Interviewer: The target is a DUF5615 domain-containing protein from Terriglobia, possibly just one domain of it: MIALLLDQGLAPGAAAILRERGFDAIHVIEIGLDRADDSDILAAARLQNRTCVTLDHDFHTHLAVAGQGRPSVILLRIEGLVAAEQADLIGSICINCDALLTEGAAVSADGRSLRVRRLPLR

The starting design is a 69-residue minibinder: QEEEEEEGPYFLLFRLLISALFKLGLSAKEVKEIVKIIKKAVEKLDEEEAIAFLKAFKKFVEEWAEAKQ

Here is the predicted structure of the unmutated complex.
């Protein structure tokens, strides 16, 4: 099961709920990166072998420019979810895409649909 | 190589089923194994049969989770 790093767009409570369910999940606030730039967050995710979870479309641009096979990124294209709903959506993506996220993928989801691109982009 | 998958009703139904399974107190590992079995089963069905099965199974799990509360 892949490990997760949730960025500042996600509720810290979502990481806690994911941990309760047996996921290895942390939020950027837990490691002092709550005000960090996207590049620093991606670097931390790569260093710790975590999949980054974000609401920010710019993470896919950063992946494309870097041309690297990791970290994997999950982009949630839906806003306004409370922590439990975020945890549900993130957890379901992890369960459905575990092998792809382990190998290196950019995944985006809006709660009703899922799109996957293998890394590296381009 | 680029692989893009758009999956409306299946993803939504699996998402809701997974949420219900977590409400039963199952771990991520246990839920993953159940989902793997269900995915194999629905591969043998046409789309309409698969949707009907997933909806019925989700409803059963949701009712079970409610009964435990």
């Amino acid at each position: 099961m892949i490990a997760l790093l949730l960025d500042q767009g996600l509720a810290p409570g979502a990481a806690a709920i994911l941990r309760e369910r047996g996921f290895d999940a942390i939020h950027v606030i837990e490691i002092g990166l709550d005000r960090a730039d996207d590049s620093d967050i991606l670097a931390a995710a790569r260093l710790q072998n975590r999949t980054c979870v974000t609401l920010d479309h710019d993470f896919h641009t950063h992946l494309a420019v870097a041309g690297q096979g990791r970290p994997s990124v999950i982009l949630l294209r839906i806003e306004g979810l409370v922590a439990a709903e975020q945890a549900d959506l993130i957890g379901s993506i992890c369960i459905n895409c575990d092998a792809l996220l382990t190998e290196g993928a950019a995944v985006s989801a809006d709660g009703r649909s899922l799109r996957v691109r293998r890394l590296p982009l381009r | 190589q680029e692989e893009e998958e758009e999956e409306g009703p299946y993803f939504l139904l699996f998402r809701l089923l997974i949420s219900a399974l977590f409400k039963l107190g199952l771990s991520a590992k246990e839920v993953k194994e159940i989902v793997k079995i269900i995915k194999k089963a629905v591969e043998k069905l046409d789309e309409e049969e698969a949707i009907a099965f997933l909806k019925a199974f989700k409803k059963f799990v949701e009712e079970w989770a409610e009964a435990k509360q």

Where do they meet?

Designer: Every structure and outcome here is a computer prediction, with nothing measured in an assay. The binder's first helix lies along the target's helical stretch from Asp88 to Asn96 and reaches the loop and strand around Arg112 and Leu114. Its second helix meets the target's Met1, Arg21, Phe23, Ile95, Asn96 and Asp98. Each mutant is compared with the incumbent, the best design so far.

Interviewer: What happens with E3M and I18M in the binder's first helix?

Designer: The modelled interface is essentially unchanged, so the starting design stays. Met18 rests against the target's Ser92 and Ile95 as isoleucine does, one hydrophobic side chain standing in for another. Position 3 only grazes the target either way.

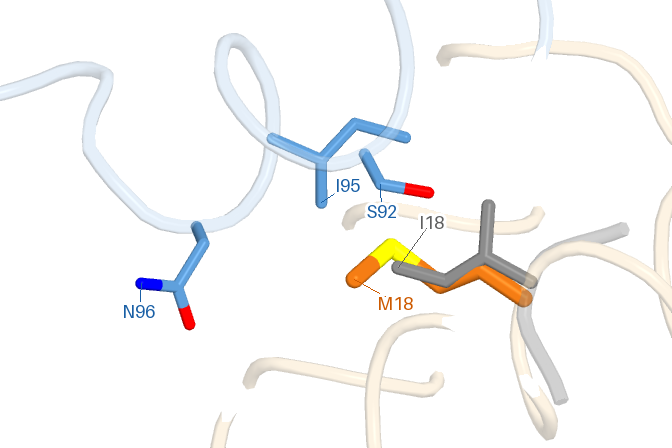
I18M beside target Ser92, Ile95 and Asn96, with the old side chain gray, the new one orange and target residues blue. Each close-up shows one of several predicted models, with close polar atoms joined by dashes; only those that persist from model to model count as bonds in the text.

Interviewer: And F22Y in the first helix, with K32E in the second?

Designer: That is predicted to weaken binding greatly. The binder's Phe22 lies against target Arg21, Phe23 and Ile95, whereas the more polar tyrosine keeps only Arg21. The binder's Lys32 forms a salt bridge with target Asp98, and glutamate puts a like charge there instead. Either change could be costly.

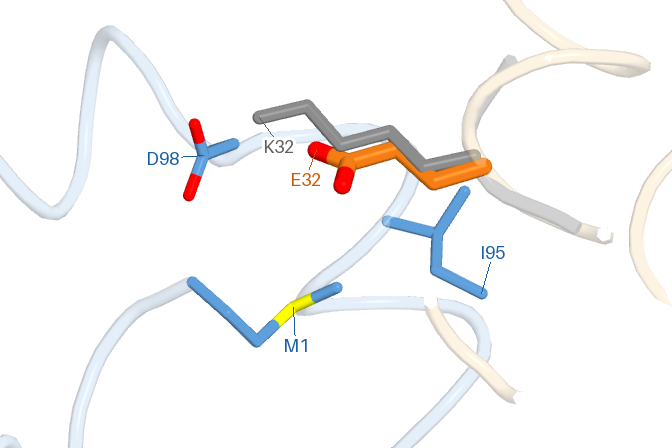
K32E with target Met1, Ile95 and Asp98.

Interviewer: How about E5K and V31A, one in each helix?

Designer: The calculation has no real preference, and neither is kept. Binder position 5 skims the target's strand with either charge. The small Ala31 nearly loses valine's contact with target Ile95, while the binder's Glu7 gains a backbone hydrogen bond to target Leu114, perhaps compensating.

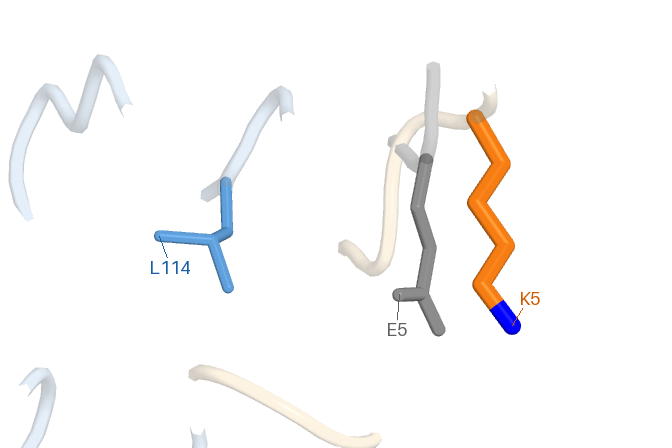
E5K near target Leu114.

Interviewer: What of Q1K at the binder's tip, with F11T, R15T and F22E along the first helix?

Designer: The mutant is far inferior by the score, and cannot be placed reliably on the target. It gives up the binder's Phe11, which covers target Leu89, Ile93 and Leu114, along with Arg15 and Phe22. Trading so much packing surface for small or charged side chains probably explains it. Gln1 has no lasting contact to lose.

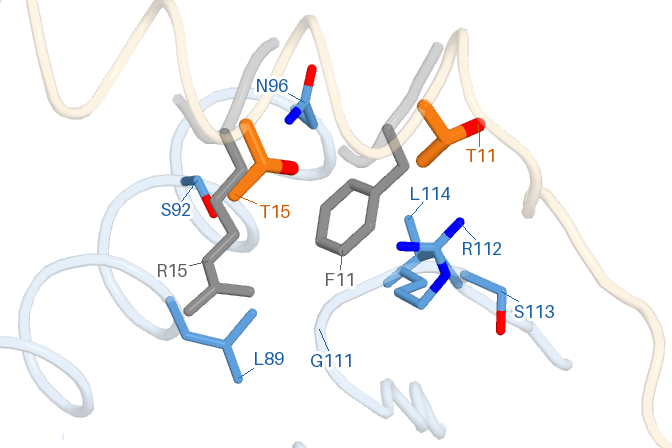
F11T and R15T, laid onto the earlier design's pose, with target Leu89, Ser92, Arg112 and Leu114.

Interviewer: Suppose the first helix takes E6K and R15I.

Designer: The modelled interface deteriorates. The binder's long Arg15 reaches target Leu89, Ser92 and Gly111, but the shorter isoleucine meets only Ser92. Lys6 also brings a positive charge close to target Arg115, so lost packing, repulsion or both may be responsible.

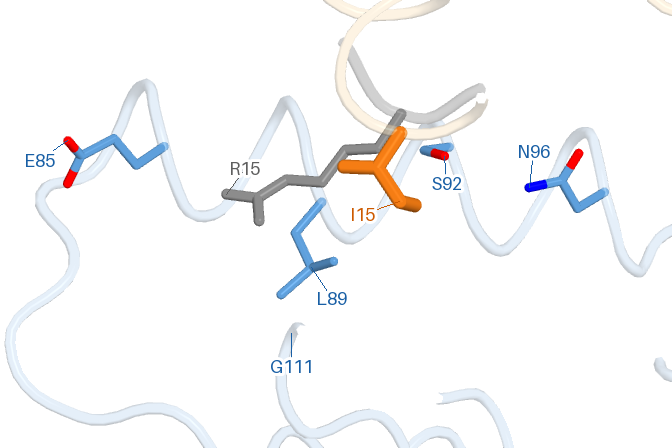
R15I with target Leu89, Ser92 and Gly111.

Interviewer: What do F14T in the first helix and V35Q in the second do?

Designer: They are disfavored by the calculation. Binder position 14 brushes target Asn96 before and after. Gln35 still meets target Ile95, though a polar amide may suit that hydrocarbon less than valine does. The binder's Lys39 also loses its hydrogen bond to target Asn96.

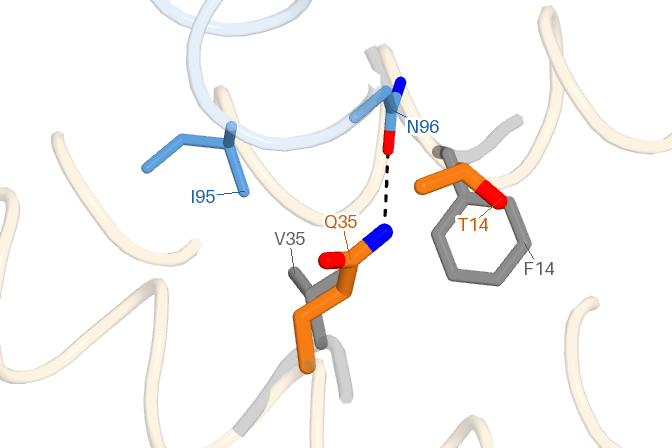
V35Q and F14T near target Ile95 and Asn96.

Interviewer: And R15L with I18Y, a turn apart on the first helix?

Designer: Predicted binding weakens sharply. The binder's Leu15 keeps target Leu89 and Ser92 but misses Gly111, and Tyr18 loses target Ile95. Other binder residues come away from target Arg112 and Ile95 too, suggesting that the bulky ring may disturb how the helices sit.

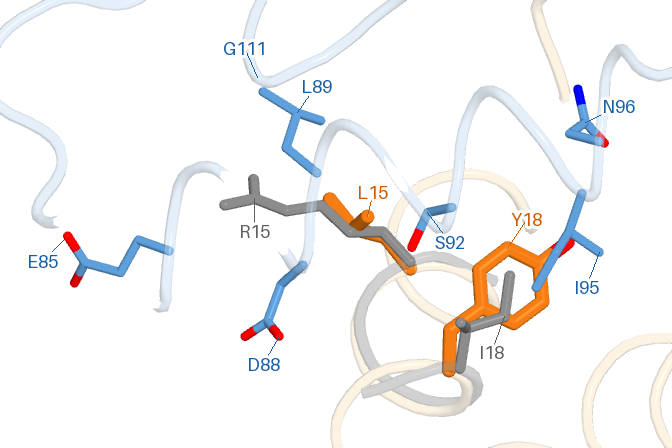
R15L and I18Y with target Leu89, Ser92, Ile95 and Gly111.

Interviewer: How do P9Q, R15I, L17I and I18T fare, all in the first helix?

Designer: The modelled interface improves, and this mutant becomes the incumbent. The binder's Ile15 now packs against target Ser92, Ile93 and Asn96, with a hydrogen bond to Ser92 involving backbone. Thr18 retains isoleucine's packing on target Ser92 and Ile95, and its hydroxyl can account for a new hydrogen bond to Asn96. The helix seems to shift, since the binder's Phe11 leaves target Arg112 and Ser113, and the backbone bond to target Val116 passes from binder Glu4 to Glu5.

Binder positions 9 and 17 stay off the interface, though removing proline may steady the helix. R15I also appears in an earlier, inferior mutant, so its value probably depends on the substitutions around it.

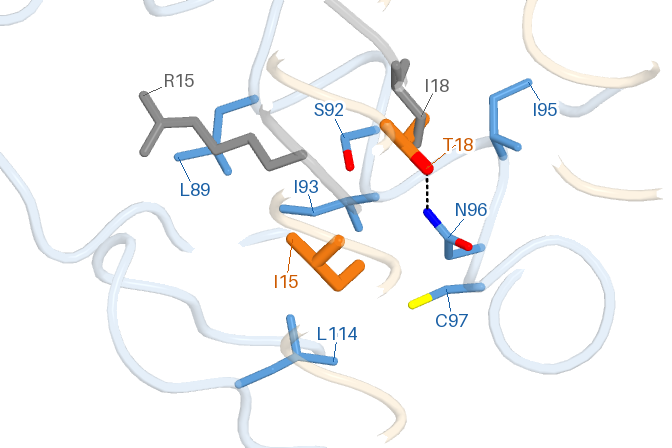
R15I and I18T with target Ser92, Ile93, Ile95 and Asn96.

Interviewer: On that incumbent, what about F11L and F14R in the first helix?

Designer: The score puts them about level with it, so they are set aside. The binder's Phe11 now sits against target Asn96, Cys97 and Leu114, and leucine reaches the same residues, so a ring seems unnecessary. Binder position 14 hydrogen-bonds to target Asn96 in both versions.

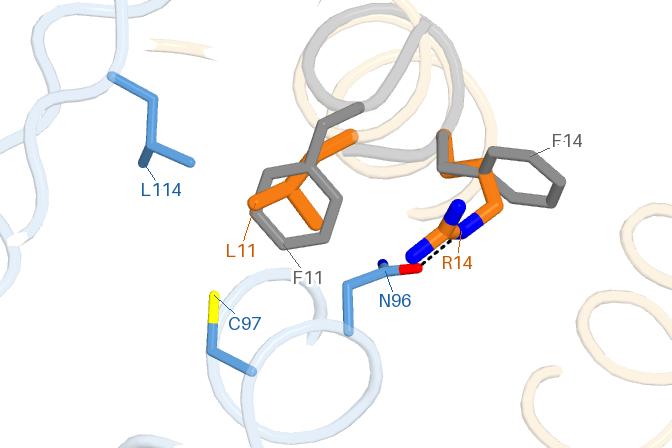
F11L and F14R with target Asn96, Cys97 and Leu114.

Interviewer: Take Q1S at the tip, with E6D, L16K and F22K in the first helix.

Designer: The calculation strongly disfavors them, and no dependable binding arrangement emerges. The binder's Phe22 is the main suspect, because it nestles among target Arg21, Phe23, Gly91 and Ile95, where a flexible, charged lysine would be a poor replacement. The binder's Glu6 rests on target Arg115, while Gln1 and Leu16 have little or no contact.

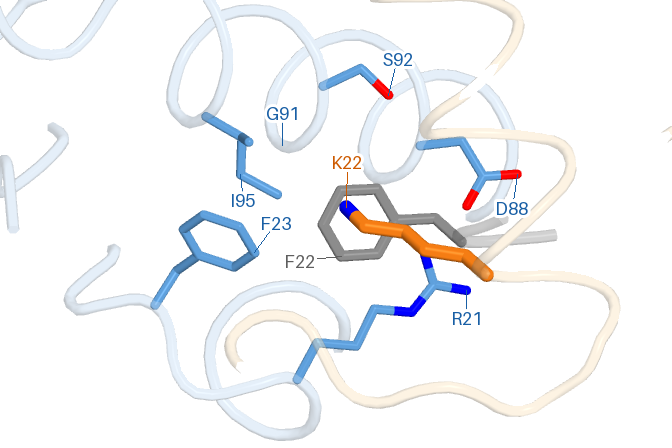
F22K with target Arg21, Phe23, Asp88, Gly91, Ser92 and Ile95.

Interviewer: What comes of S19I in the first helix and K32Q in the second?

Designer: The pair is predicted to strengthen binding, and both are carried forward. The binder's Ser19 hardly reaches target Asp88, Leu89 and Ser92, whereas the larger isoleucine packs against them, plausibly filling a gap. The binder's Thr18 gains a hydrogen bond to target Ser92. Lys32 has already lost its salt bridge in the shifted pose, so glutamine probably sacrifices little.

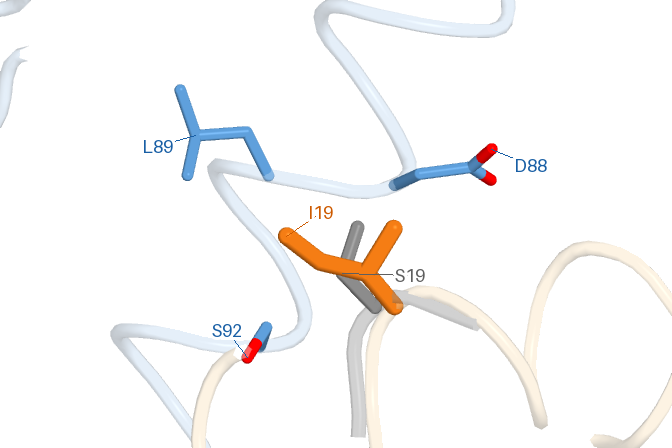
S19I with target Asp88, Leu89 and Ser92.

Interviewer: And E7N in the first helix, with L26N in the loop between the helices?

Designer: Predicted binding holds about steady, and the incumbent stays. The binder's Asn7 gives up glutamate's packing and backbone hydrogen bond at target Leu114, apparently at little cost. Binder position 26 remains on the fringe of target Arg21.

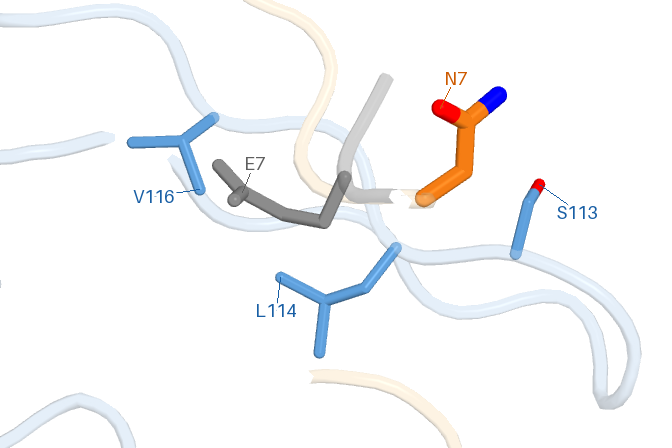
E7N with target Ser113, Leu114 and Val116.

Interviewer: How does the first helix take L12Q and I15W?

Designer: This mutant is inferior by the score. The binder's Trp15 spreads from target Leu89 to the loop at Gly111 and on to Leu114, but loses Asn96. Gln12 trades leucine's packing on target Arg112 for Ser113 and a hydrogen bond to Leu114's backbone. Meanwhile, the binder's Ile19 leaves target Asp88 and its Val35 leaves target Ile95. The large indole may gain its contacts at the expense of the overall fit.

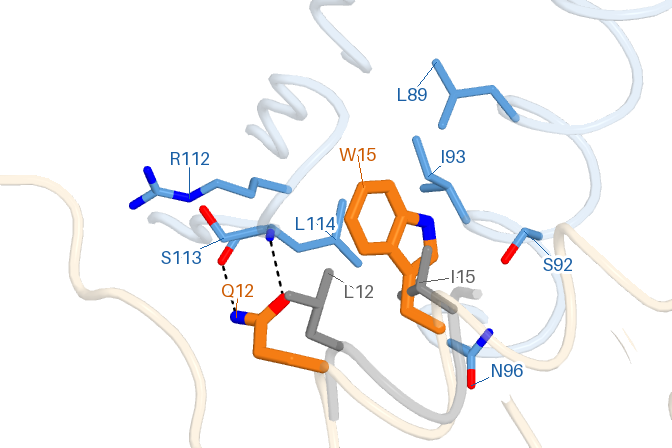
I15W and L12Q with target Leu89, Ser92, Ile93, Arg112, Ser113 and Leu114.

Interviewer: What about E5R, E6L and F14L in the first helix, plus L26A in the loop?

Designer: The modelled interface is neither better nor worse overall, so none is adopted. The binder's Leu6 packs on target Leu114 and Val116, and its Gln1 gains contacts near the target's far end. Against that, the binder's Arg5 loses a backbone bond and approaches the like-charged target Arg115, and its Ile15 slips off target Ser92 and Ile93. Gains and losses may cancel. Binder positions 14 and 26 stay marginal.

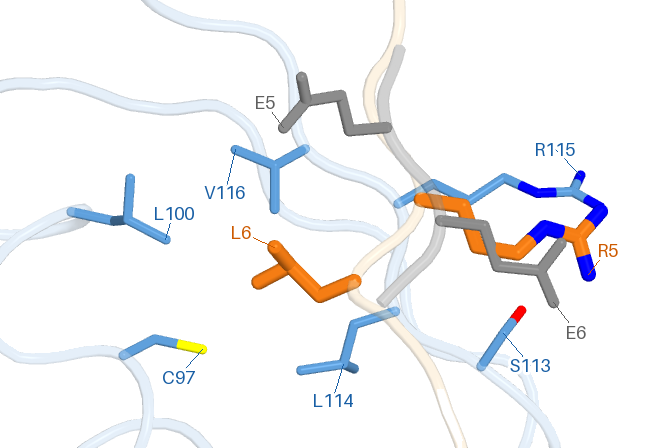
E6L and E5R, with the old binder laid onto the new pose, near target Ser113, Leu114, Arg115 and Val116.

Interviewer: And E3Q and K23R, at opposite ends of the first helix?

Designer: They make no appreciable difference to the score and are dropped. Binder position 3 only skirts target Arg117, and position 23 keeps its positive charge at the edge of target Asp88.

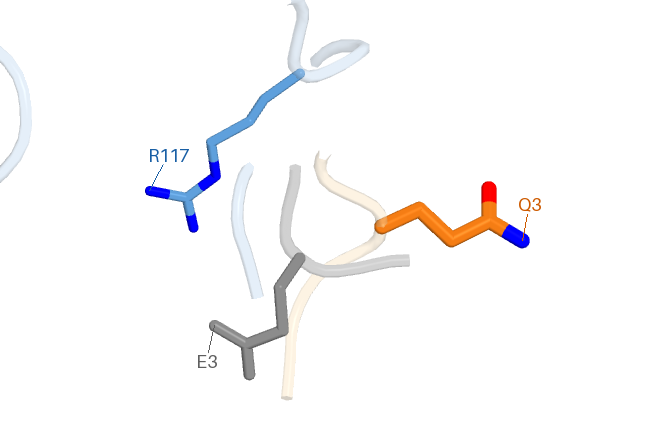
E3Q near target Arg117.

Interviewer: What happens with F11Y and F22A in that helix?

Designer: The modelled interface deteriorates badly. Neither new binder residue holds a lasting contact. Alanine is presumably too short to fill the ring's place by target Phe23 and Ile95, and tyrosine's hydroxyl may fit poorly by target Cys97 and Leu114. The binder's Thr18 also loses its hydrogen bond to target Ser92.

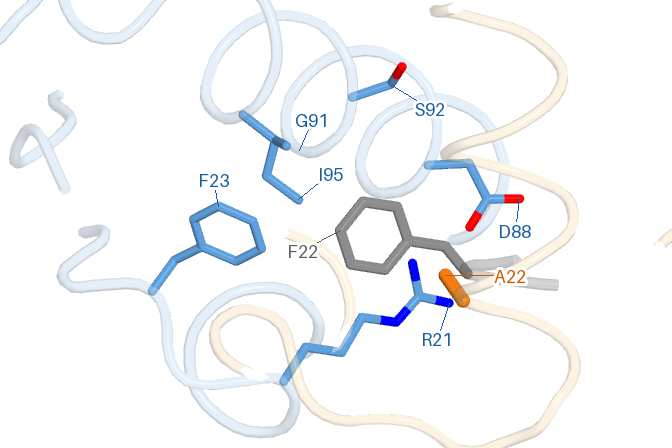
F22A with target Arg21, Phe23, Asp88, Gly91, Ser92 and Ile95.

Interviewer: How about F11L in the first helix with L26F in the loop?

Designer: The calculation favors this mutant, making it the incumbent. The binder's Leu11 preserves the packing on target Asn96, Cys97 and Leu114, and its Phe26 is no more than a glancing neighbour of target Arg21. The binder's Phe14 gains a hydrogen bond to target Asn96 involving backbone, while its Val35 loses target Ile95. These modest changes do not clearly explain the gain.

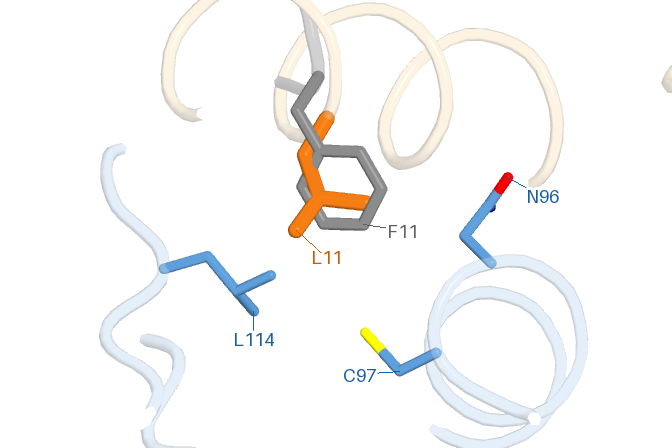
F11L with target Asn96, Cys97 and Leu114.

Interviewer: And L12N, F22R and K23D in the first helix, with A28I in the second?

Designer: They are predicted to weaken binding severely, leaving no trustworthy placement. Arginine replaces the binder's Phe22 ring beside the positive target Arg21. Isoleucine may crowd the spot where the binder's Ala28 touches target Phe23 and bonds to Arg21's backbone. The binder's Asn12 replaces a leucine resting on target Arg112, and its Asp23 could repel target Asp88. The blame cannot be divided.

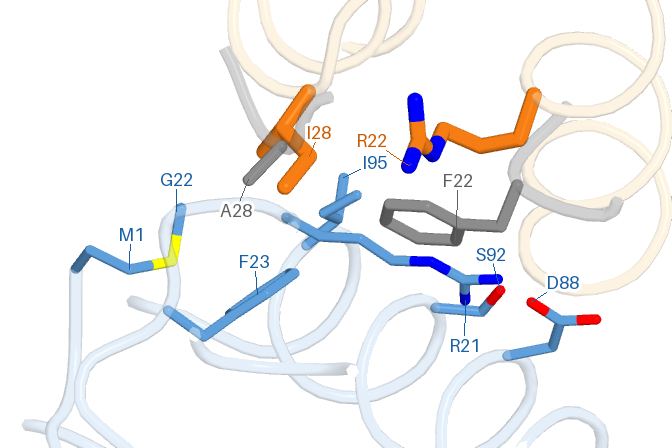
F22R and A28I with target Arg21, Phe23, Asp88 and Ile95.

Interviewer: Which design comes out best overall?

Designer: The one carrying P9Q, F11L, R15I, L17I, I18T, S19I, L26F and K32Q. It is far superior to the start by the score, with a confidently predicted interface: QEEEEEEGQYLLLFILITIALFKLGFSAKEVQEIVKIIKKAVEKLDEEEAIAFLKAFKKFVEEWAEAKQ

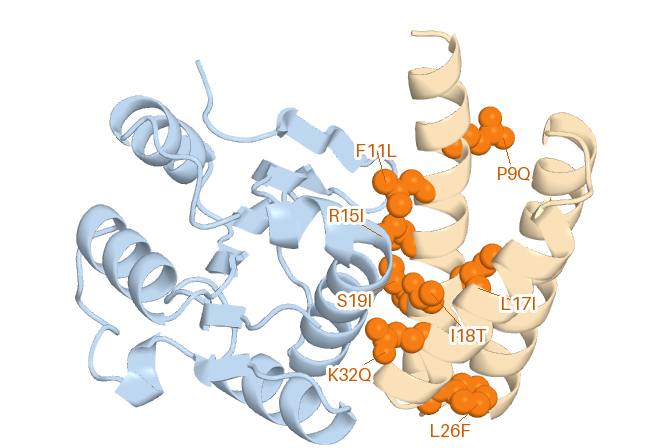
The whole final complex, with the target pale blue, the binder pale orange and side chains that differ from the start as orange spheres.

Interviewer: So what does this target want from a binder?

Designer: The predictions favor a closely fitting, mostly hydrophobic face on the binder's first helix. That means leucine or phenylalanine at 11 against target Cys97 and Leu114, leucine at 12 on Arg112, and isoleucines at 15 and 19 against Ile93 and Leu89. Between those isoleucines, a small polar threonine at 18 hydrogen-bonds to target Ser92 and Asn96. The binder's Phe22 looks especially important, since every mutant replacing it fares far worse, although always alongside other substitutions. On the second helix, the favored design has a small Ala28 against target Phe23, with Val31 and Gln32 on target Ile95.

Within the combinations tried, the predictions argue against polar or tiny side chains at binder position 22, hydroxyl-bearing ones at 11, and bulky rings at 15 or 18. Like charges near target Asp98 or Arg115 merit caution. The binder's first few residues and its connecting loop appear much more tolerant.